# A minibinder against a Patescibacteria four-helix bundle

The binder covered a helical face of its target, a four-helix bundle protein from the Patescibacteria group, along with the target's N-terminal loop. Aromatic and aliphatic side chains lay among charged ones on this surface. The binder was a 69-residue miniprotein with three helices. All structures and binding effects described here were computed, not measured.

Target sequence: MRTFRFLELPVYKDGKSFYRKCLFLTKNLNKQYWELGDQLRRAALSVCLNIAEGSAKYSDKDFKRFLENSLGSINEAIACLDIAYDNSLIKKATYEDLKVLAESITKQLEGLAKKLRSS

Starting binder sequence: MDEAEAREIFERMASYVRAPEPSDEHVEDAARLYEEARRGGFSPGFLELLALILEQLLAMQKERRAREQ

Backbone model:
Amino acid sequence: MRTFRFLELPVYKDGKSFYRKCLFLTKNLNKQYWELGDQLRRAALSVCLNIAEGSAKYSDKDFKRFLENSLGSINEAIACLDIAYDNSLIKKATYEDLKVLAESITKQLEGLAKKLRSS
Amino acid sequence: MDEAEAREIFERMASYVRAPEPSDEHVEDAARLYEEARRGGFSPGFLELLALILEQLLAMQKERRAREQ
Repeated sequence: MRTFRFLELPVYKDGKSFYRKCLFLTKNLNKQYWELGDQLRRAALSVCLNIAEGSAKYSDKDFKRFLENSLGSINEAIACLDIAYDNSLIKKATYEDLKVLAESITKQLEGLAKKLRSS
Repeated sequence: MDEAEAREIFERMASYVRAPEPSDEHVEDAARLYEEARRGGFSPGFLELLALILEQLLAMQKERRAREQ
């Protein structure tokens, strides 16, 4: 079945790794940060879902649009991580590791989107 | 199981997890869809994607129930 071609994409595998790390670091947040944790998990999962949904489209234009949505989601996740770090919810080493992974995912998404035709 | 069935399962589970507050019925339906996919012989990678969605739905359900206490 060729509709699941995204499973072989390195950016999808990195997206899953990023999501799992976000799920782990948010599982024990105090009640006052539950909304932040929820927003981070949703954004991180959306990176993966947009790649998967876009890869099922018949046109490069549609696939590119979903990759751009993934870029929006990774940016939202970075914003949530920055807020979490500012509120001492995650250690510096964890924050920097997640930023490096997020930056790698961003560059991979941009590269893939650039290869696709606009029309 | 064919491509159209796989897409339908994914689209329904994805729609549930994208909702702000999926209902208990939506979470239960997602669990049934996941089990149907497991029995349908989908690839391990596709099943992992569905499992990630279900795990998120279960986490959302747990947090909602905790907030209501």

Each trial mutated the reference, meaning the best design up to that point, and was compared with it. Mutations always refer to the binder.

## Helices 1 and 2

Trial 1 made R7L in helix 1, where the arginine only grazed target T3 and A56. With this mutation, predicted affinity held steady. The leucine rested against T3, but that peripheral contact apparently added little, and the starting design remained the reference.

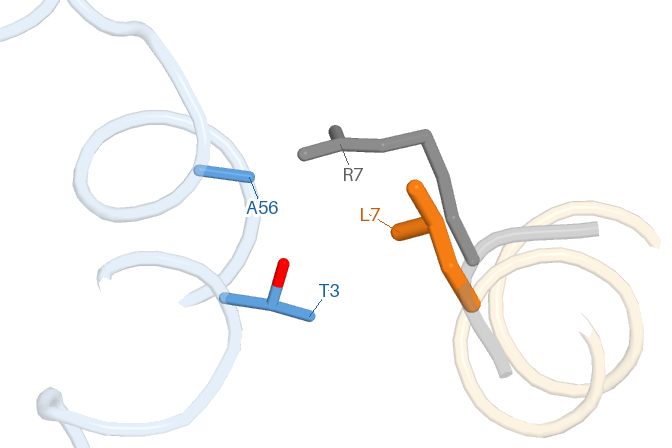
R7L beside target T3 and A56, with the old side chain in gray, the new one in orange and target residues in blue. Here and below, any dashes link polar atoms that lie close in one sampled model; the text goes by what most predictions agree on, which may be fewer bonds.

Trial 2 made G40R in helix 2, at a glycine with no lasting target contact. The modeled complex suggested no real change in binding. The arginine did not engage the target either, although binder E63 picked up a contact with target W34. The mutation was not kept.

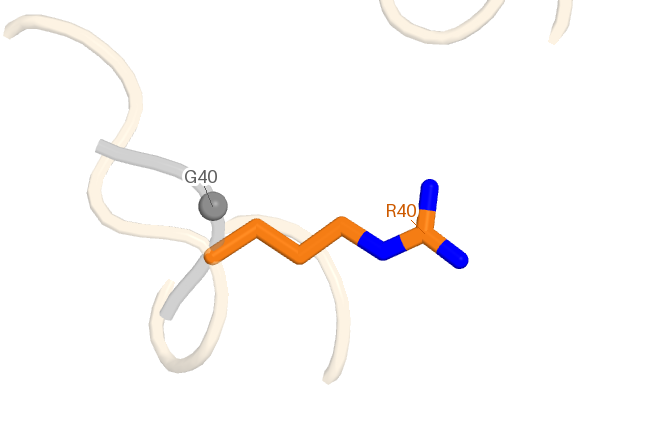
G40R, with no target residue near enough to draw.

## Helices 1 and 3 across the target face

Trial 3 combined E3D, V17L, L49D and E63L. Binder E3 had lain against target T3, V17 against target L45, and L49 against target F6 and Y12. Binder E63 had formed a salt bridge with target R41, close to the like-charged D38. The predicted effect on binding was a large reduction, and the set was dropped. The binder could not be placed reliably. Burying a carboxylate against aromatic rings was a plausible cause, as was losing the salt bridge, but neither was tested alone.

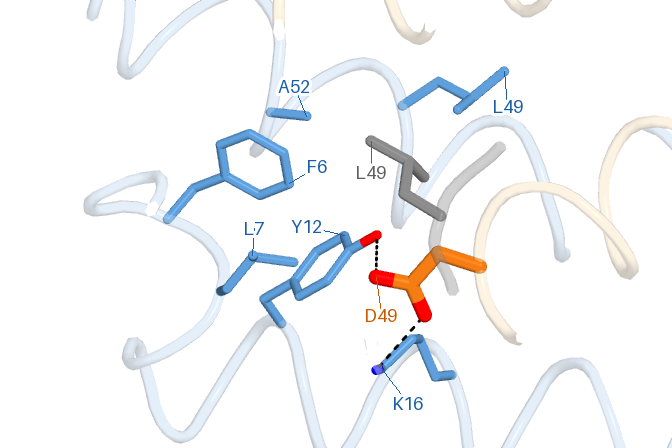
L49D among target F6, L7, Y12, K16, L49 and A52.

Trial 4 brought together A6L, F46Y, E48H and E55F. Binder A6 and F46 had both touched target F4, E48 had formed salt bridges with target K16 and R20, and E55 had brushed target L23. Predicted affinity fell sharply, and the reference stood. No dependable binding geometry emerged. A mostly uncharged histidine would be a poor partner for two basic residues, and leucine might have crowded target F4, though the causes could not be separated.

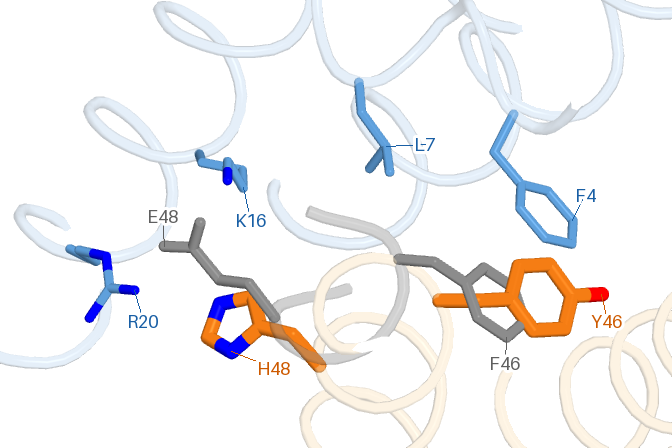
F46Y and E48H with target F4, L7, K16 and R20.

Trial 5 paired R18A with E55Q. Binder R18 had lain across target L49, hydrogen-bonded to N50 and formed a salt bridge with E53, while binder E55 had only skimmed target L23. The model suggested looser binding, so the pair was discarded. A18 made no steady contact, and Q55 stayed as marginal as the glutamate. The arginine was the likelier loss, since its long chain and charged tip suited a spot where nonpolar and acidic surface met.

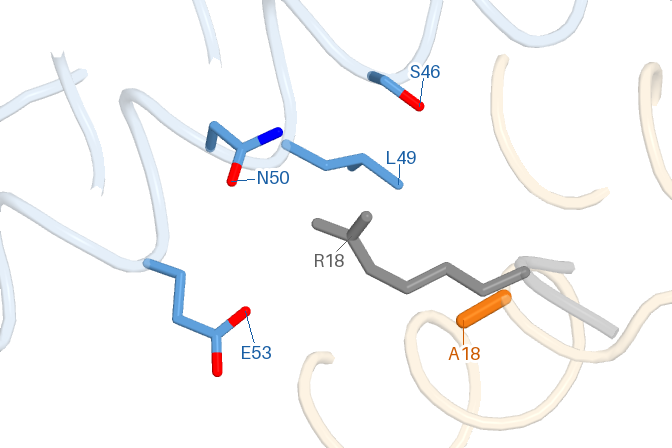
R18A near target S46, L49, N50 and E53.

## The pocket at target F6 and Y12

Trial 6 made L49F in helix 3, where the leucine had sat against target F6 and Y12. The predicted effect on binding was an improvement, and this design became the reference. The phenylalanine kept both aromatic partners and also reached target L49 and A52, while binder F10 gave up its contact with target L49. The larger, flat ring probably filled this hydrophobic pocket more completely.

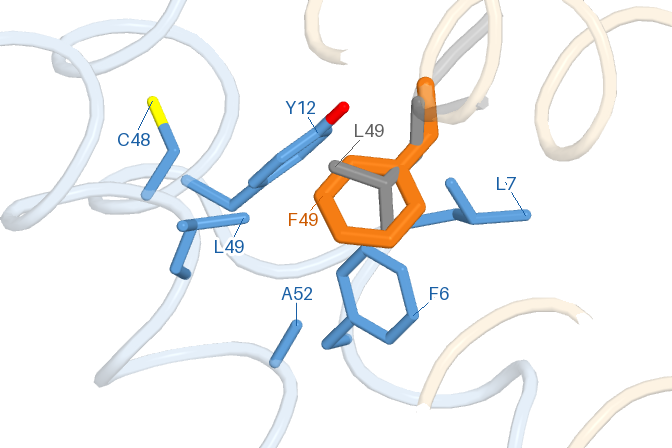
L49F with target F6, L7, Y12, C48, L49 and A52.

Trial 7 made F49M, replacing the ring that touched target F6, Y12, L49 and A52. Predicted affinity dropped steeply, and F49 was retained. Methionine held only target F6, missing even the Y12 contact that leucine had made, and the return of binder F10 to target L49 did not compensate. Hydrophobicity alone seemed insufficient: a slender, flexible chain apparently could not fill the space as the ring did.

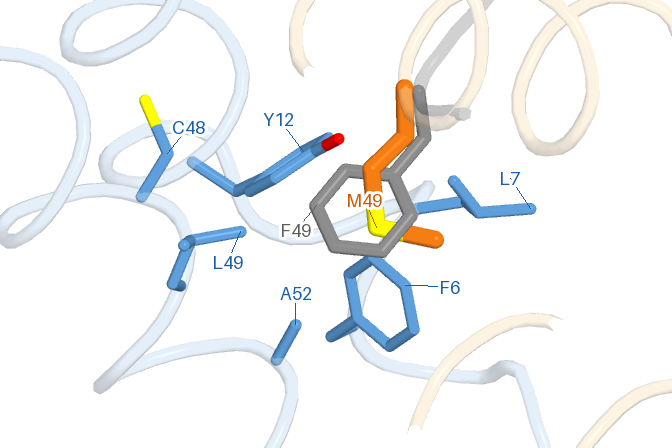
F49M with target F6, L7, Y12, C48, L49 and A52.

## Around target R42 and Y19

Trial 8 combined R18E, A19Y, P20Q and F46Q. Binder R18 had engaged target L49, N50 and E53, the backbone of A19 and P20 had hydrogen-bonded to target R42, and F46 had leaned on target F4. The modeling indicated much weaker binding, and none of the mutations was kept. The binder's position became uncertain. Charge reversal beside target E53 could have been repulsive, and removing the proline and the aromatic ring might have added to the cost.

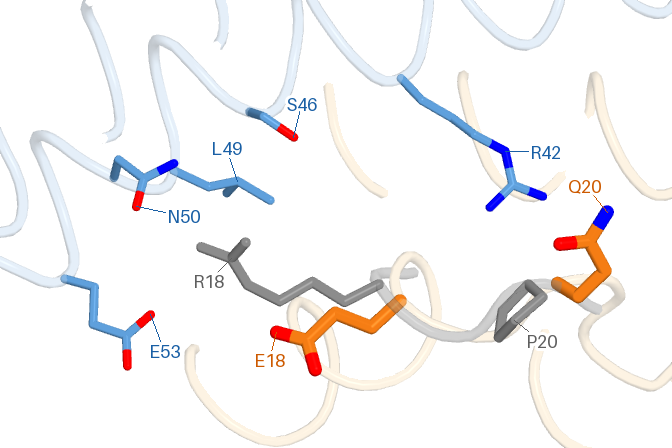
R18E and P20Q near target R42, S46, L49, N50 and E53.

Trial 9 made L52K and Q56Y. Binder L52 had nestled against target K16, Y19 and R20, and Q56 had hydrogen-bonded to target Y19 while touching L45. The computed effect on binding was a large reduction, leaving the reference unchanged. No trustworthy complex was obtained. Lysine would have put positive charge among basic residues, and tyrosine may have been too bulky for the glutamine's place. Either could have been responsible.

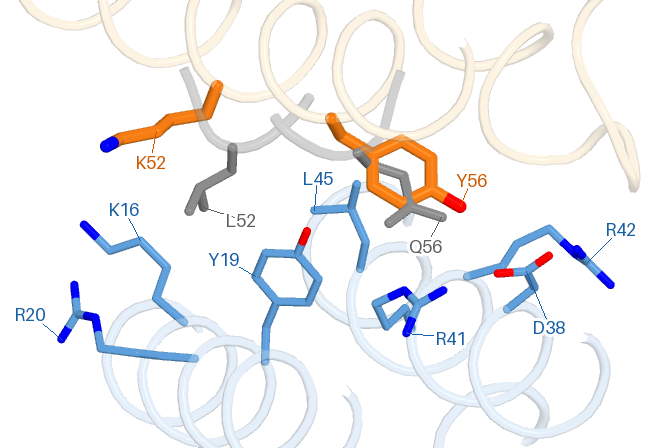
Q56Y and L52K with target K16, Y19, R20, D38, R41, R42 and L45.

## The rim and the target's N-terminal loop

Trial 10 revisited R7L, together with K62A. Binder R7 had grazed target T3 and A56, and K62 had no persistent contact. With these mutations, predicted affinity rose, and both were carried forward. L7 only brushed target A56 and A62 made no steady contact, so the contacts did not explain the gain. R7L alone had been neutral, but in a design without F49, so K62A could not simply be credited.

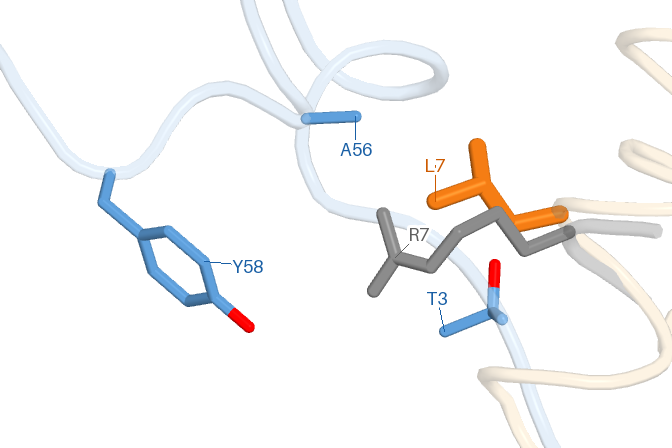
R7L near target T3, A56 and Y58.

Trial 11 made A6G, removing a methyl group that had pressed on target F4. The modeled complex suggested tighter binding, and this became the reference. G6 scarcely touched F4, but binder G41 gained a backbone-to-backbone hydrogen bond with target R2. Glycine usually destabilizes a helix, yet here the extra room may have let the target's N-terminal loop settle against the binder. That reading also fitted the poor showing of the set containing A6L.

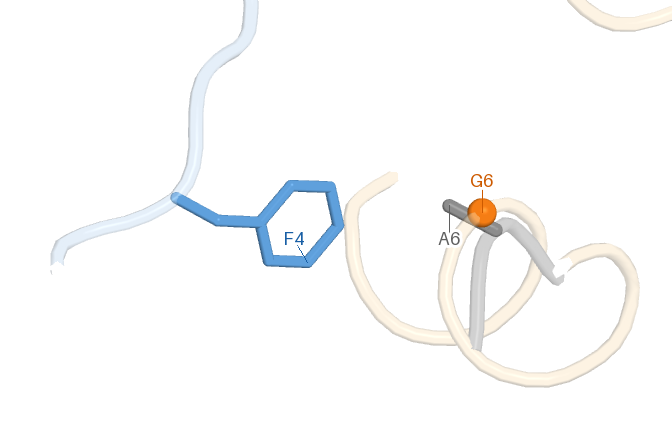
A6G beside target F4.

Trial 12 paired E11R with G45A. Binder E11 had no stable contact, and G45 lightly touched target L7. The predicted effect on binding was neutral, and the pair was set aside. R11 stayed clear of the target, while A45 packed against target L7. There appeared to be room for a methyl group, with no evident benefit.

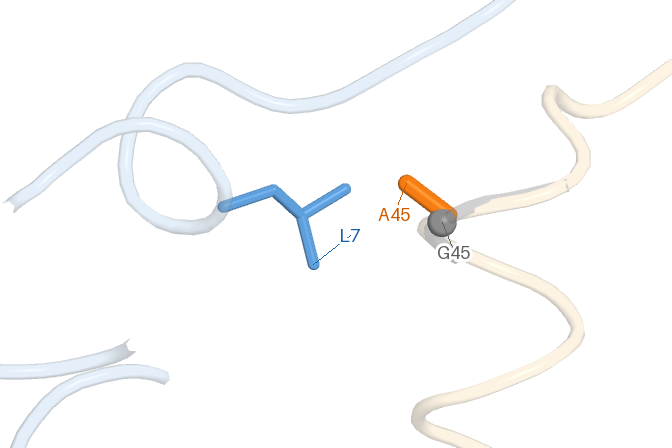
G45A beside target L7.

## Along the flanks of the interface

Trial 13 combined E11R, A19L, L58Q and A59V. Of the old residues, only A19 had a steady contact, a backbone hydrogen bond to target R42. Predicted affinity increased, and all four mutations entered the reference. L19 kept the backbone bond, Q58 made no lasting contact, and R11 lay near the like-charged target K57. V59 packed on target R41, binder Q56 gained packing against target Y19 and R41, and binder E48 against target R20. Closer seating of helix 3 may have explained the gain, but no single mutation could be credited.

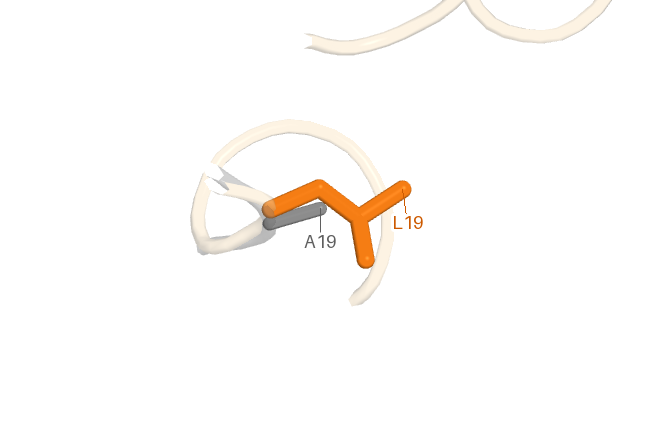
A19L, with no target residue close enough to show.

Trial 14 tested F46Y alone, at the ring that lay against target F4. The model suggested essentially unchanged binding, so F46 stayed. Tyrosine kept F4 and also reached target F6. Either aromatic ring seemed acceptable, which hinted that F46Y had not driven the loss in trial 4, although the surrounding design had since changed.

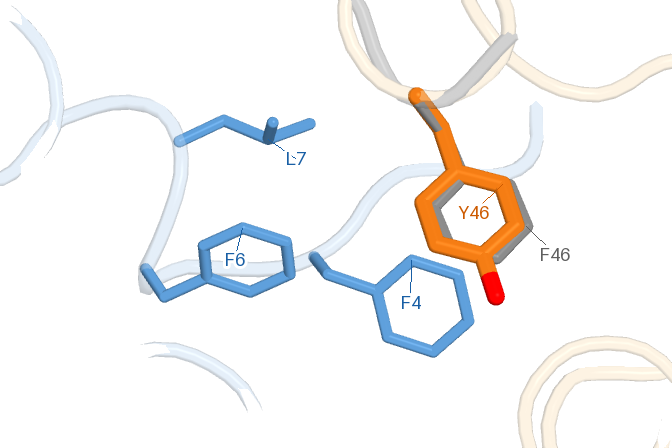
F46Y with target F4, F6 and L7.

Trial 15 combined R18E, E21D, P44M and E48A. Binder R18 had packed on target L49 and paired with E53, E21 had skimmed target R42, P44 had touched target M1, and E48 had formed salt bridges with target K16 and R20. The predicted effect on binding was a severe reduction, and the set was rejected. The modeling found no convincing placement. Disrupting charge pairs at two separate sites was a likely cause, though their shares were unknown.

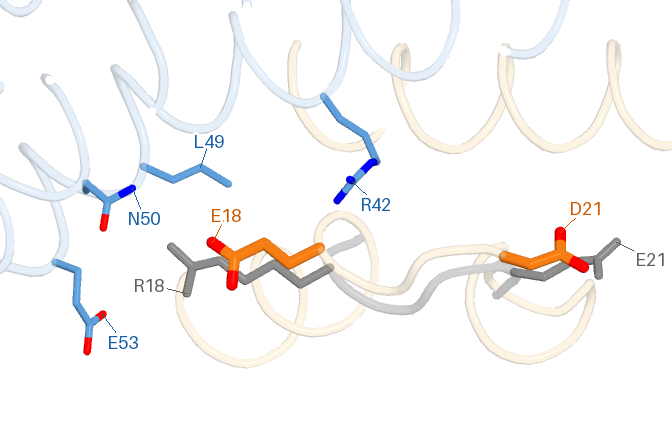
R18E and E21D near target R42, L49, N50 and E53.

Trial 16 made R11K, at the arginine near target K57. Predicted affinity stayed about level, and R11 was retained. Lysine kept the same like-charge proximity, and binder L7 lost a contact with target F4. The two basic side chains seemed interchangeable at this edge.

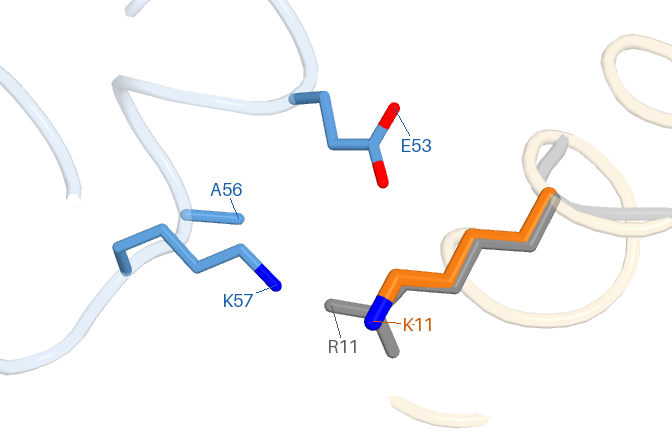
R11K near target E53, A56 and K57.

## What the target wants from a binder

The best design came from trial 13. It carried A6G, R7L, E11R, A19L, L49F, L58Q, A59V and K62A, had a confidently modeled interface, and was predicted to bind far better than the starting design.

Final binder sequence: MDEAEGLEIFRRMASYVRLPEPSDEHVEDAARLYEEARRGGFSPGFLEFLALILEQLQVMQAERRAREQ

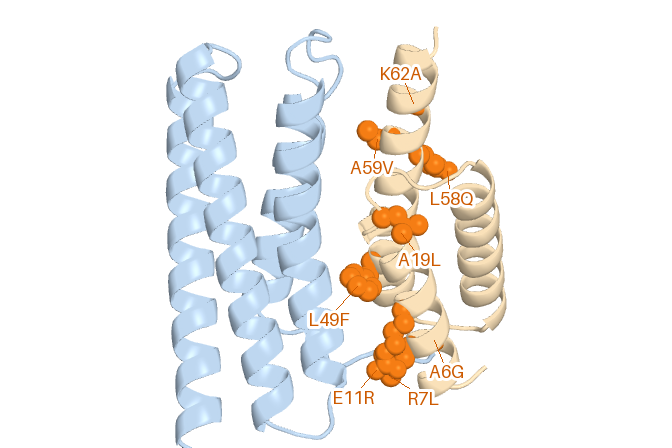
The final complex, with the target in pale blue, the binder in pale orange and side chains that differ from the start as orange spheres.

The clearest preferences came from single mutations. The predictions favored phenylalanine at binder position 49, in the pocket formed by target F6, Y12, L49 and A52, over leucine or methionine. They also favored glycine over alanine at position 6, beside target F4. Nearby, position 46 accepted phenylalanine or tyrosine, and binder residues 41 to 44 held the target's N-terminal loop through packing and hydrogen bonds.

Evidence for the other positions came from combined mutations and was less certain. The predictions favored keeping binder R18 opposite target E53, and binder E48 opposite target K16 and R20. They also favored nonpolar L52 and hydrogen-bonding Q56 around target Y19. In the final model, the backbone of binder V17, L19 and P20 engaged target R42, while V59 and acidic E63 met target R41.

The predictions argued against a charge in the aromatic pocket, an acid facing target E53, a base beside target K16 and R20, and the loss of established salt bridges. Extra contacts at the rim did not by themselves improve predicted binding. The models favored a well-filled hydrophobic center with complementary charges around it.